The target was a bacterial 2-C-methyl-D-erythritol 2,4-cyclodiphosphate synthase, an enzyme of isoprenoid precursor synthesis. The site was a largely hydrophobic face of β-sheet, dotted with polar residues and bordered by loops and a short helical stretch.

Target sequence: MYRVGNGFDVHKFIKGKKLIIGGVAIDYEFGLEAHSDGDVLLHAICDALLGAVSEKDIGFHFPDTDKKWESVSSLELLKNVYELIKTKGFVLNNIDSIIIAEEPKISPYIDHMRNKIAKTLNTNIDCVSVKATTTERLGFTGRKEGIASQAIVMLRKTDE

The starting design was a 64-residue minibinder with two helices joined by a loop: GKKRREEVAMEIFRILSKMASYAAIIGVIAADDNSPEARKKVRKYARKFAKEARKLRRVIRENS

This is the structural model for those sequences.
Amino acid sequence: MYRVGNGFDVHKFIKGKKLIIGGVAIDYEFGLEAHSDGDVLLHAICDALLGAVSEKDIGFHFPDTDKKWESVSSLELLKNVYELIKTKGFVLNNIDSIIIAEEPKISPYIDHMRNKIAKTLNTNIDCVSVKATTTERLGFTGRKEGIASQAIVMLRKTDE
Amino acid sequence: GKKRREEVAMEIFRILSKMASYAAIIGVIAADDNSPEARKKVRKYARKFAKEARKLRRVIRENS
């Protein structure tokens, strides 16, 4: 049995914070506004994973008000989401994702992001696809107001 | 058999992945940009989405 989940996330740029995407620090003058490290890609992947097993979104499972999740990186959050997925009898088949950003350039960091995600999920890097595009200065990402990400994941049922 | 079903599932996933990406790009642009340039770009991605949807129908029909 296969299941598919979809996730989408948006975060606004803010000064005074590091830009972390896909678990990778990116050299840029702004970070993303969030209670967490603002990792828009990993949040989209987490929501896709949770959606694939008919769970509620990341905010329900890892609320900002719970001190257990305070200061936890989005990579550690991803690890915990995947442990939940495995308790439901599923394993990751593969991920396809996109980062929608006008700036900074994402392409130099993509393979590093894929490595970080694959390592966290204990899977082959060939199972993790990360793409990037601009909107050619159109819409809120094109105006450099923030970054959006979308992910789709496929899970397979273990031993059935 | 089993290998055939896996190949079909992966093809369907690739189609769905492209459709989801196009929808996300459309959403980002169309949320608050109604310029002629934005509308033209949205139509481009809508055509890409429709092409993948037709491909999906064929795959499902041919492997059901």

All structures and binding outcomes here were computed by a prediction model rather than measured. Each mutant was made from the best binder so far, the current lead, which at first was the starting design.

## Mutant 1: K41→R

One would expect K41→R to bind about as tightly as the starting design. In the binder's second helix, lysine formed a salt bridge with target E136 and lay against target L138. Arginine kept both and added some packing on E136, so the two positive side chains seemed interchangeable. The mutation was not kept.

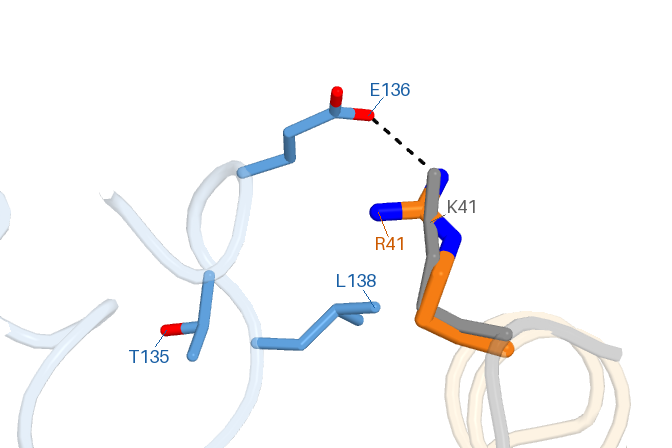
K41→R beside target T135, E136 and L138, with the old side chain gray, the new one orange and target residues blue. Each close-up shows one of several predicted models, with close polar atoms joined by dashes; some don't hold up in repeat predictions, and the text doesn't count them.

## Mutant 2: L16→R, A24→V, A38→L

My guess from the prediction is that L16→R, A24→V and A38→L together greatly weakened binding. Binder A24 had rested on target F8 and Q150, while L16 and A38 only grazed target I152 and L138, respectively. The mutant could not be placed reliably and was dropped. All three side chains grew, so crowding was plausible, but none could be singled out.

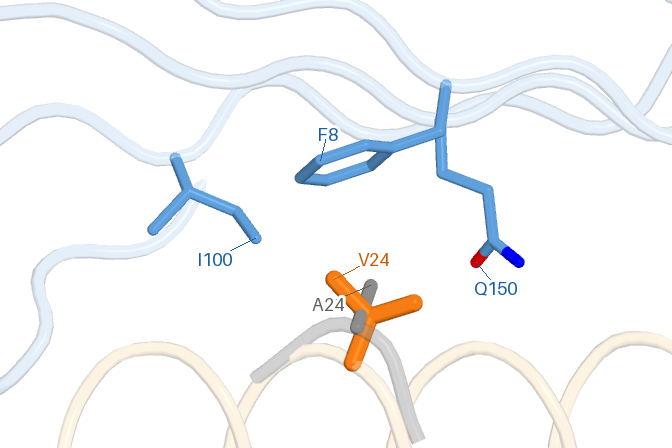
A24→V with target F8, I100 and Q150.

## Mutant 3: A20→G, S21→D, E52→Q

Per the model, combining A20→G, S21→D and E52→Q appeared neutral, so the current lead stayed. Aspartate kept serine's contact with target I98 and added a salt bridge to target K131. Glycine lost a faint contact with target N6, and binder position 52 had no lasting contact either way. The salt bridge may have merely repaid the cost of stripping water from the aspartate, or been offset by glycine loosening the helix.

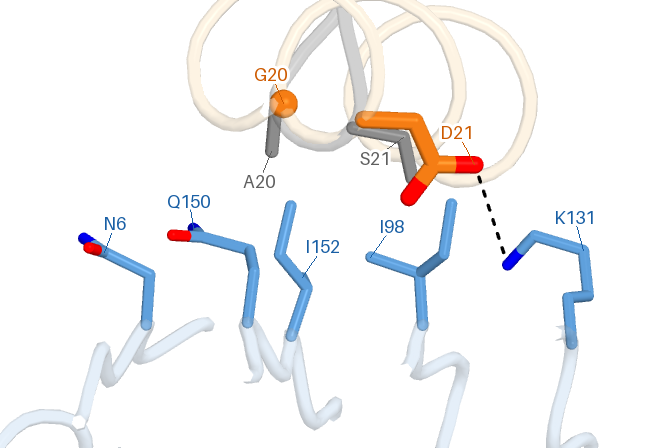
S21→D and A20→G with target N6, I98, K131, Q150 and I152.

## Mutant 4: A9→I

A9→I would be expected to bind more tightly, and it became the current lead. Alanine, early in the first helix, had reached only target Y2. Isoleucine also reached target M154, and binder F13 gained packing against target V4. The larger hydrophobic side chain probably filled spare room at this end of the site.

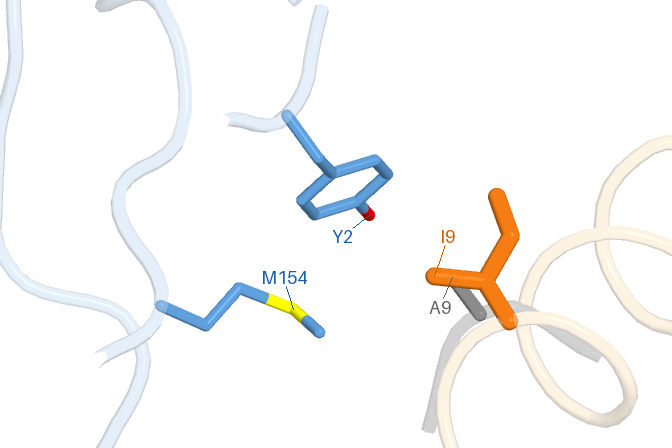
A9→I with target Y2 and M154.

## Mutant 5: A24→G

My reading of the prediction is that A24→G weakened binding. Alanine's methyl group had sat against target F8 and Q150, whereas glycine only brushed those residues and I100. Losing that packing, along with alanine's preference for helices, was the likely cost. Alanine stayed.

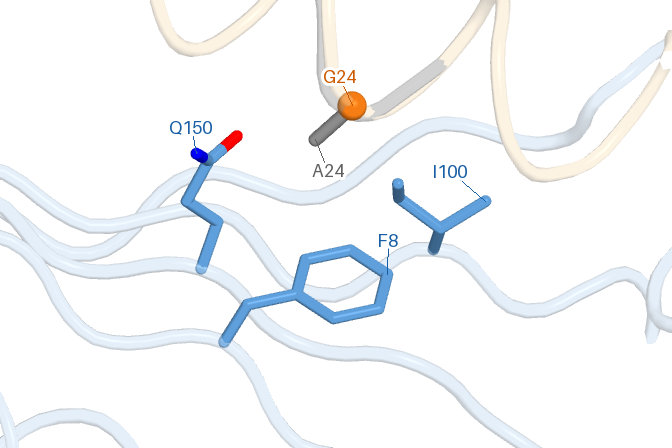
A24→G with target F8, I100 and Q150.

## Mutant 6: K41→P

As modelled, K41→P appeared to compromise binding, and it was dropped. Proline still touched target L138 but lost the salt bridge to target E136, and binder F13 came off target V4. Proline lacks the backbone NH that a helix uses for hydrogen bonding, so distortion may have contributed.

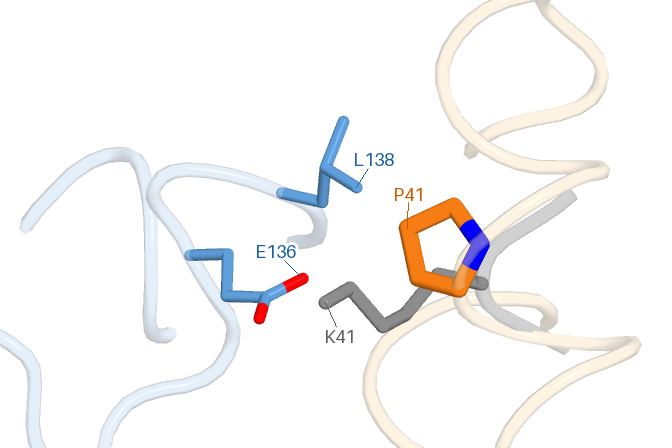
K41→P with target E136 and L138.

## Mutant 7: A38→L

One would expect A38→L alone to bind far more weakly than the current lead. Alanine, in the second helix, had skimmed target L138, but leucine found no stable partner. Binder F13 lost target V4, binder I25 lost target I100, and binder D33 lost its hydrogen bond to the backbone of target G139. Such scattered losses suggested that the added bulk shifted the whole binder. It was not kept.

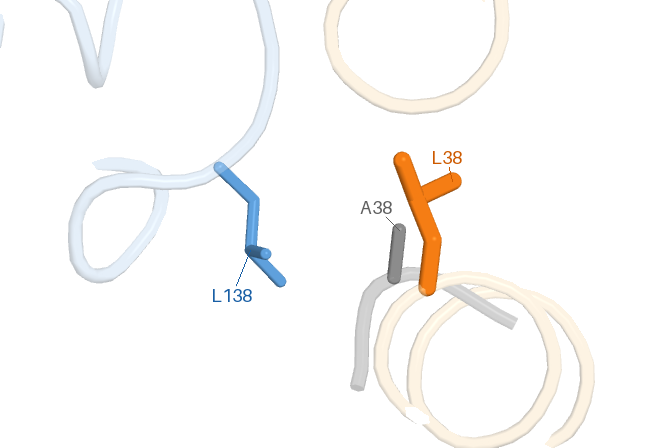
A38→L with target L138.

## Mutant 8: E6→L, L16→V, S35→H

Going by the prediction, my guess is that E6→L, L16→V and S35→H sharply weakened binding. The original residues lightly touched target Y2, I152 and L138, respectively. The mutant gave no trustworthy arrangement on the target, so contacts could not explain the result, and the set was discarded.

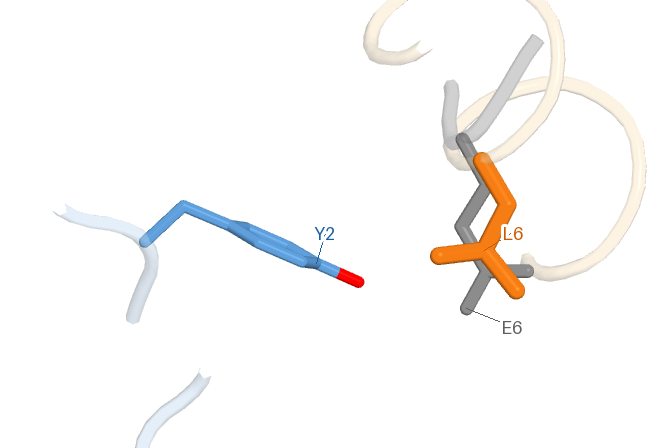
E6→L with target Y2.

## Mutant 9: A24→Y

Per the prediction, A24→Y appeared to compromise binding severely, and it was dropped. Tyrosine kept alanine's packing on target F8 and Q150 and added a hydrogen bond to target N6, so the contacts alone did not explain the loss. Taken with the glycine mutant and the set containing valine, it suggested a space sized for a methyl group.

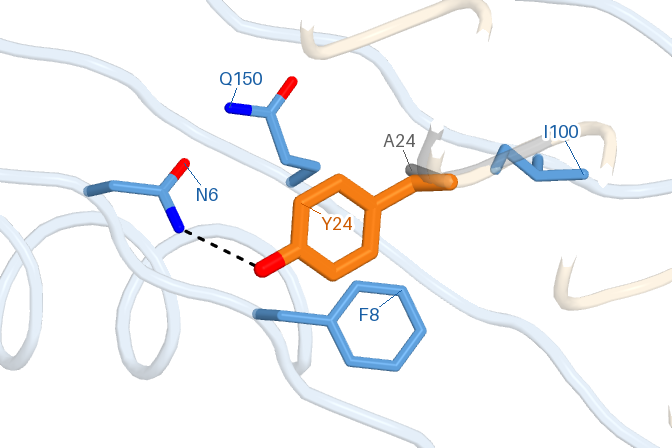
A24→Y with target N6, F8, I100 and Q150.

## Mutant 10: V28→F

The V28→F mutant would be expected to bind much more weakly. Valine, late in the first helix, had nestled among target F8, I100, F140 and T141. With phenylalanine, no dependable complex emerged. The ring was probably too large for that pocket, and valine stayed.

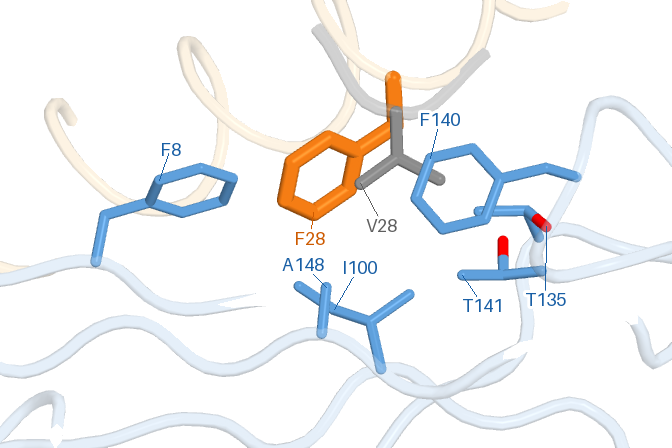
V28→F with target F8, I100, T135, F140, T141 and A148.

## Mutant 11: S21→A

My guess from the model is that S21→A greatly strengthened binding, and it became the current lead. In the previous lead, serine lay against target I98 and hydrogen-bonded to target Q150, while alanine only grazed both. The contacts therefore did not account for the gain. Alanine may have stabilized the first helix and been easier to bury than serine or the aspartate tried earlier.

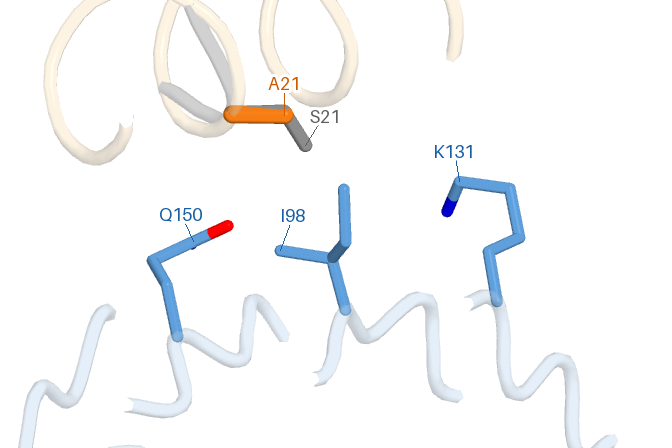
S21→A with target I98, K131 and Q150.

## Mutant 12: S17→A, R39→K, K41→L

As computed, S17→A, R39→K and K41→L together appeared to boost binding, and all three were carried forward. Binder position 17 stayed against target D96, and position 39 had no persistent contact before or after. Leucine gave up lysine's salt bridge but packed across target T135, E136 and L138, while binder K44 took over pairing with E136. Target L138 also gained binder E37 and lost binder I29. Extra packing with a replacement salt bridge could explain the gain, though no mutation was tested alone.

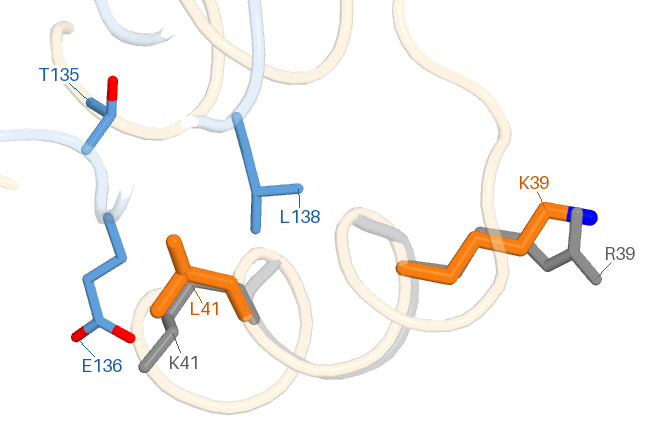
K41→L and R39→K with target T135, E136 and L138.

## Mutant 13: L16→P

One would expect far weaker binding from L16→P, which was not kept. Leucine had only a glancing contact with target I152, and proline held none, although binder A38 settled onto target L138. With so little direct contact lost, disruption of the middle of the first helix seemed the likelier cause. Both earlier sets that replaced L16 also fared badly, hinting that leucine supported the binder's own fold.

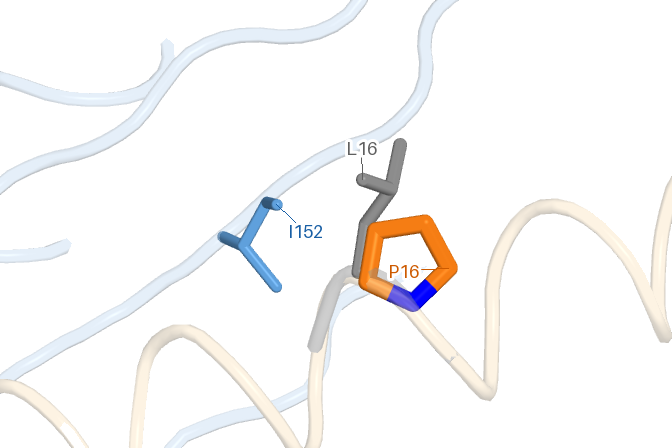
L16→P with target I152.

## Mutant 14: V28→Q

I read the prediction as V28→Q greatly weakening binding. Glutamine kept valine's neighbors, target F8, I100, F140 and T141, and also reached A148, but binder F13 and D33 lost their packing on target V4 and G139, respectively. A longer, polar side chain probably suited this hydrophobic pocket poorly. As with phenylalanine, compact valine was retained.

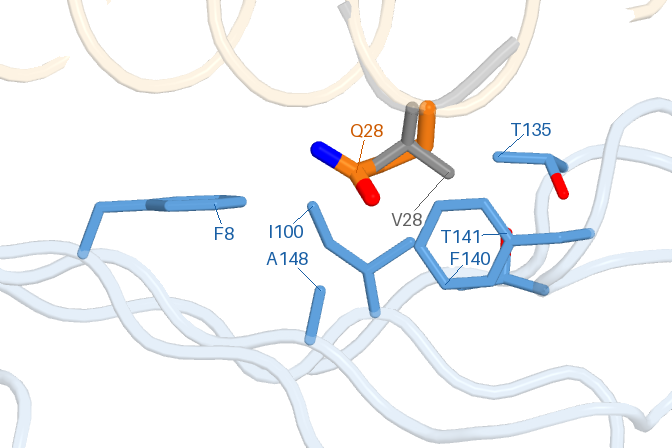
V28→Q with target F8, I100, T135, F140, T141 and A148.

## Mutant 15: D32→W, E37→I, L41→E

Per the model, D32→W, E37→I and L41→E appeared to compromise binding heavily, and the set was dropped. In the binder's loop, tryptophan traded a salt bridge with target R143 for a faint touch. Position 37 stayed on target L138, as did position 41, which lost target T135 and E136.

Binder K44 also lost its salt bridge to target E136, and binder A21 and D33 lost packing, although binder I29 regained target L138. Broken charge pairs and a new acid near E136 were plausible causes, but their shares could not be separated.

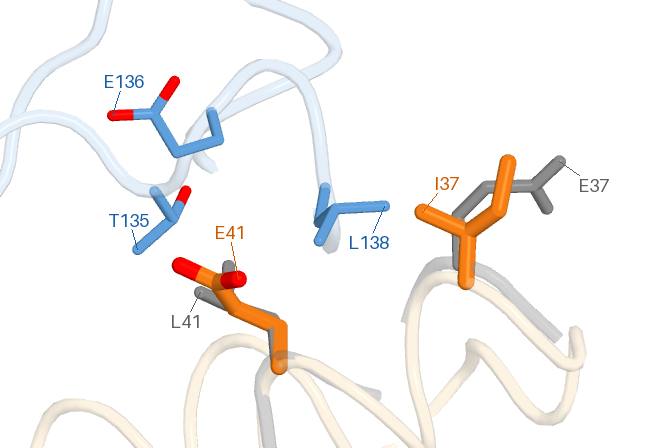
L41→E and E37→I with target T135, E136 and L138.

## Mutant 16: A17→L

A17→L would be expected to bind far more weakly than the current lead, and it was not kept. Leucine retained alanine's contact with target D96 and added target I152. Binder A20 also gained I152, and binder A21 made a backbone hydrogen bond to target Q150, yet binder V28 lost target F8. Where serine and alanine had both fitted, leucine may have tilted the helix.

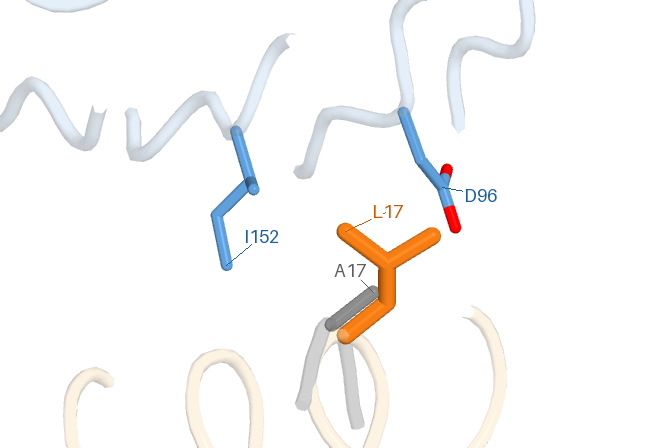
A17→L with target D96 and I152.

## What the target wanted

The best design was mutant 12, which carried A9→I, S17→A, S21→A, R39→K and K41→L. It had a confidently modelled interface and was predicted to bind far better than the start.

Final sequence: GKKRREEVIMEIFRILAKMAAYAAIIGVIAADDNSPEAKKLVRKYARKFAKEARKLRRVIRENS

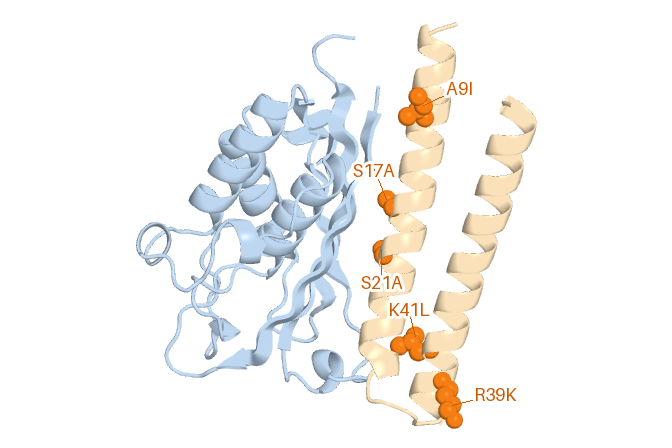
The final complex, with the target pale blue, the binder pale orange and side chains that differ from the start as orange spheres.

The predictions favored a first helix with hydrophobic anchors toward both ends. At one end, binder I9 and F13 covered the patch around target Y2, V4, I152 and M154. At the other, binder I25, V28 and I29 covered the region around target I100, T135 and F140, with compact valine preferred at 28. Between them, small side chains fared best, with alanine at binder positions 21 and 24, and alanine or serine at 17.

At the rim, the favored design paired binder D32 with target R143 and binder K44 with target E136. Binder D33 hydrogen-bonded to the backbone of target G139, and binder E37 and L41 lay against target L138.

The predictions disfavored bulk at binder positions 17, 24 and 38, glycine at 24, aromatic or long polar side chains at 28, and proline in either helix. New contacts alone were a poor guide, and side chains that seemed to let an intact helix lie close to the sheet were predicted to do best.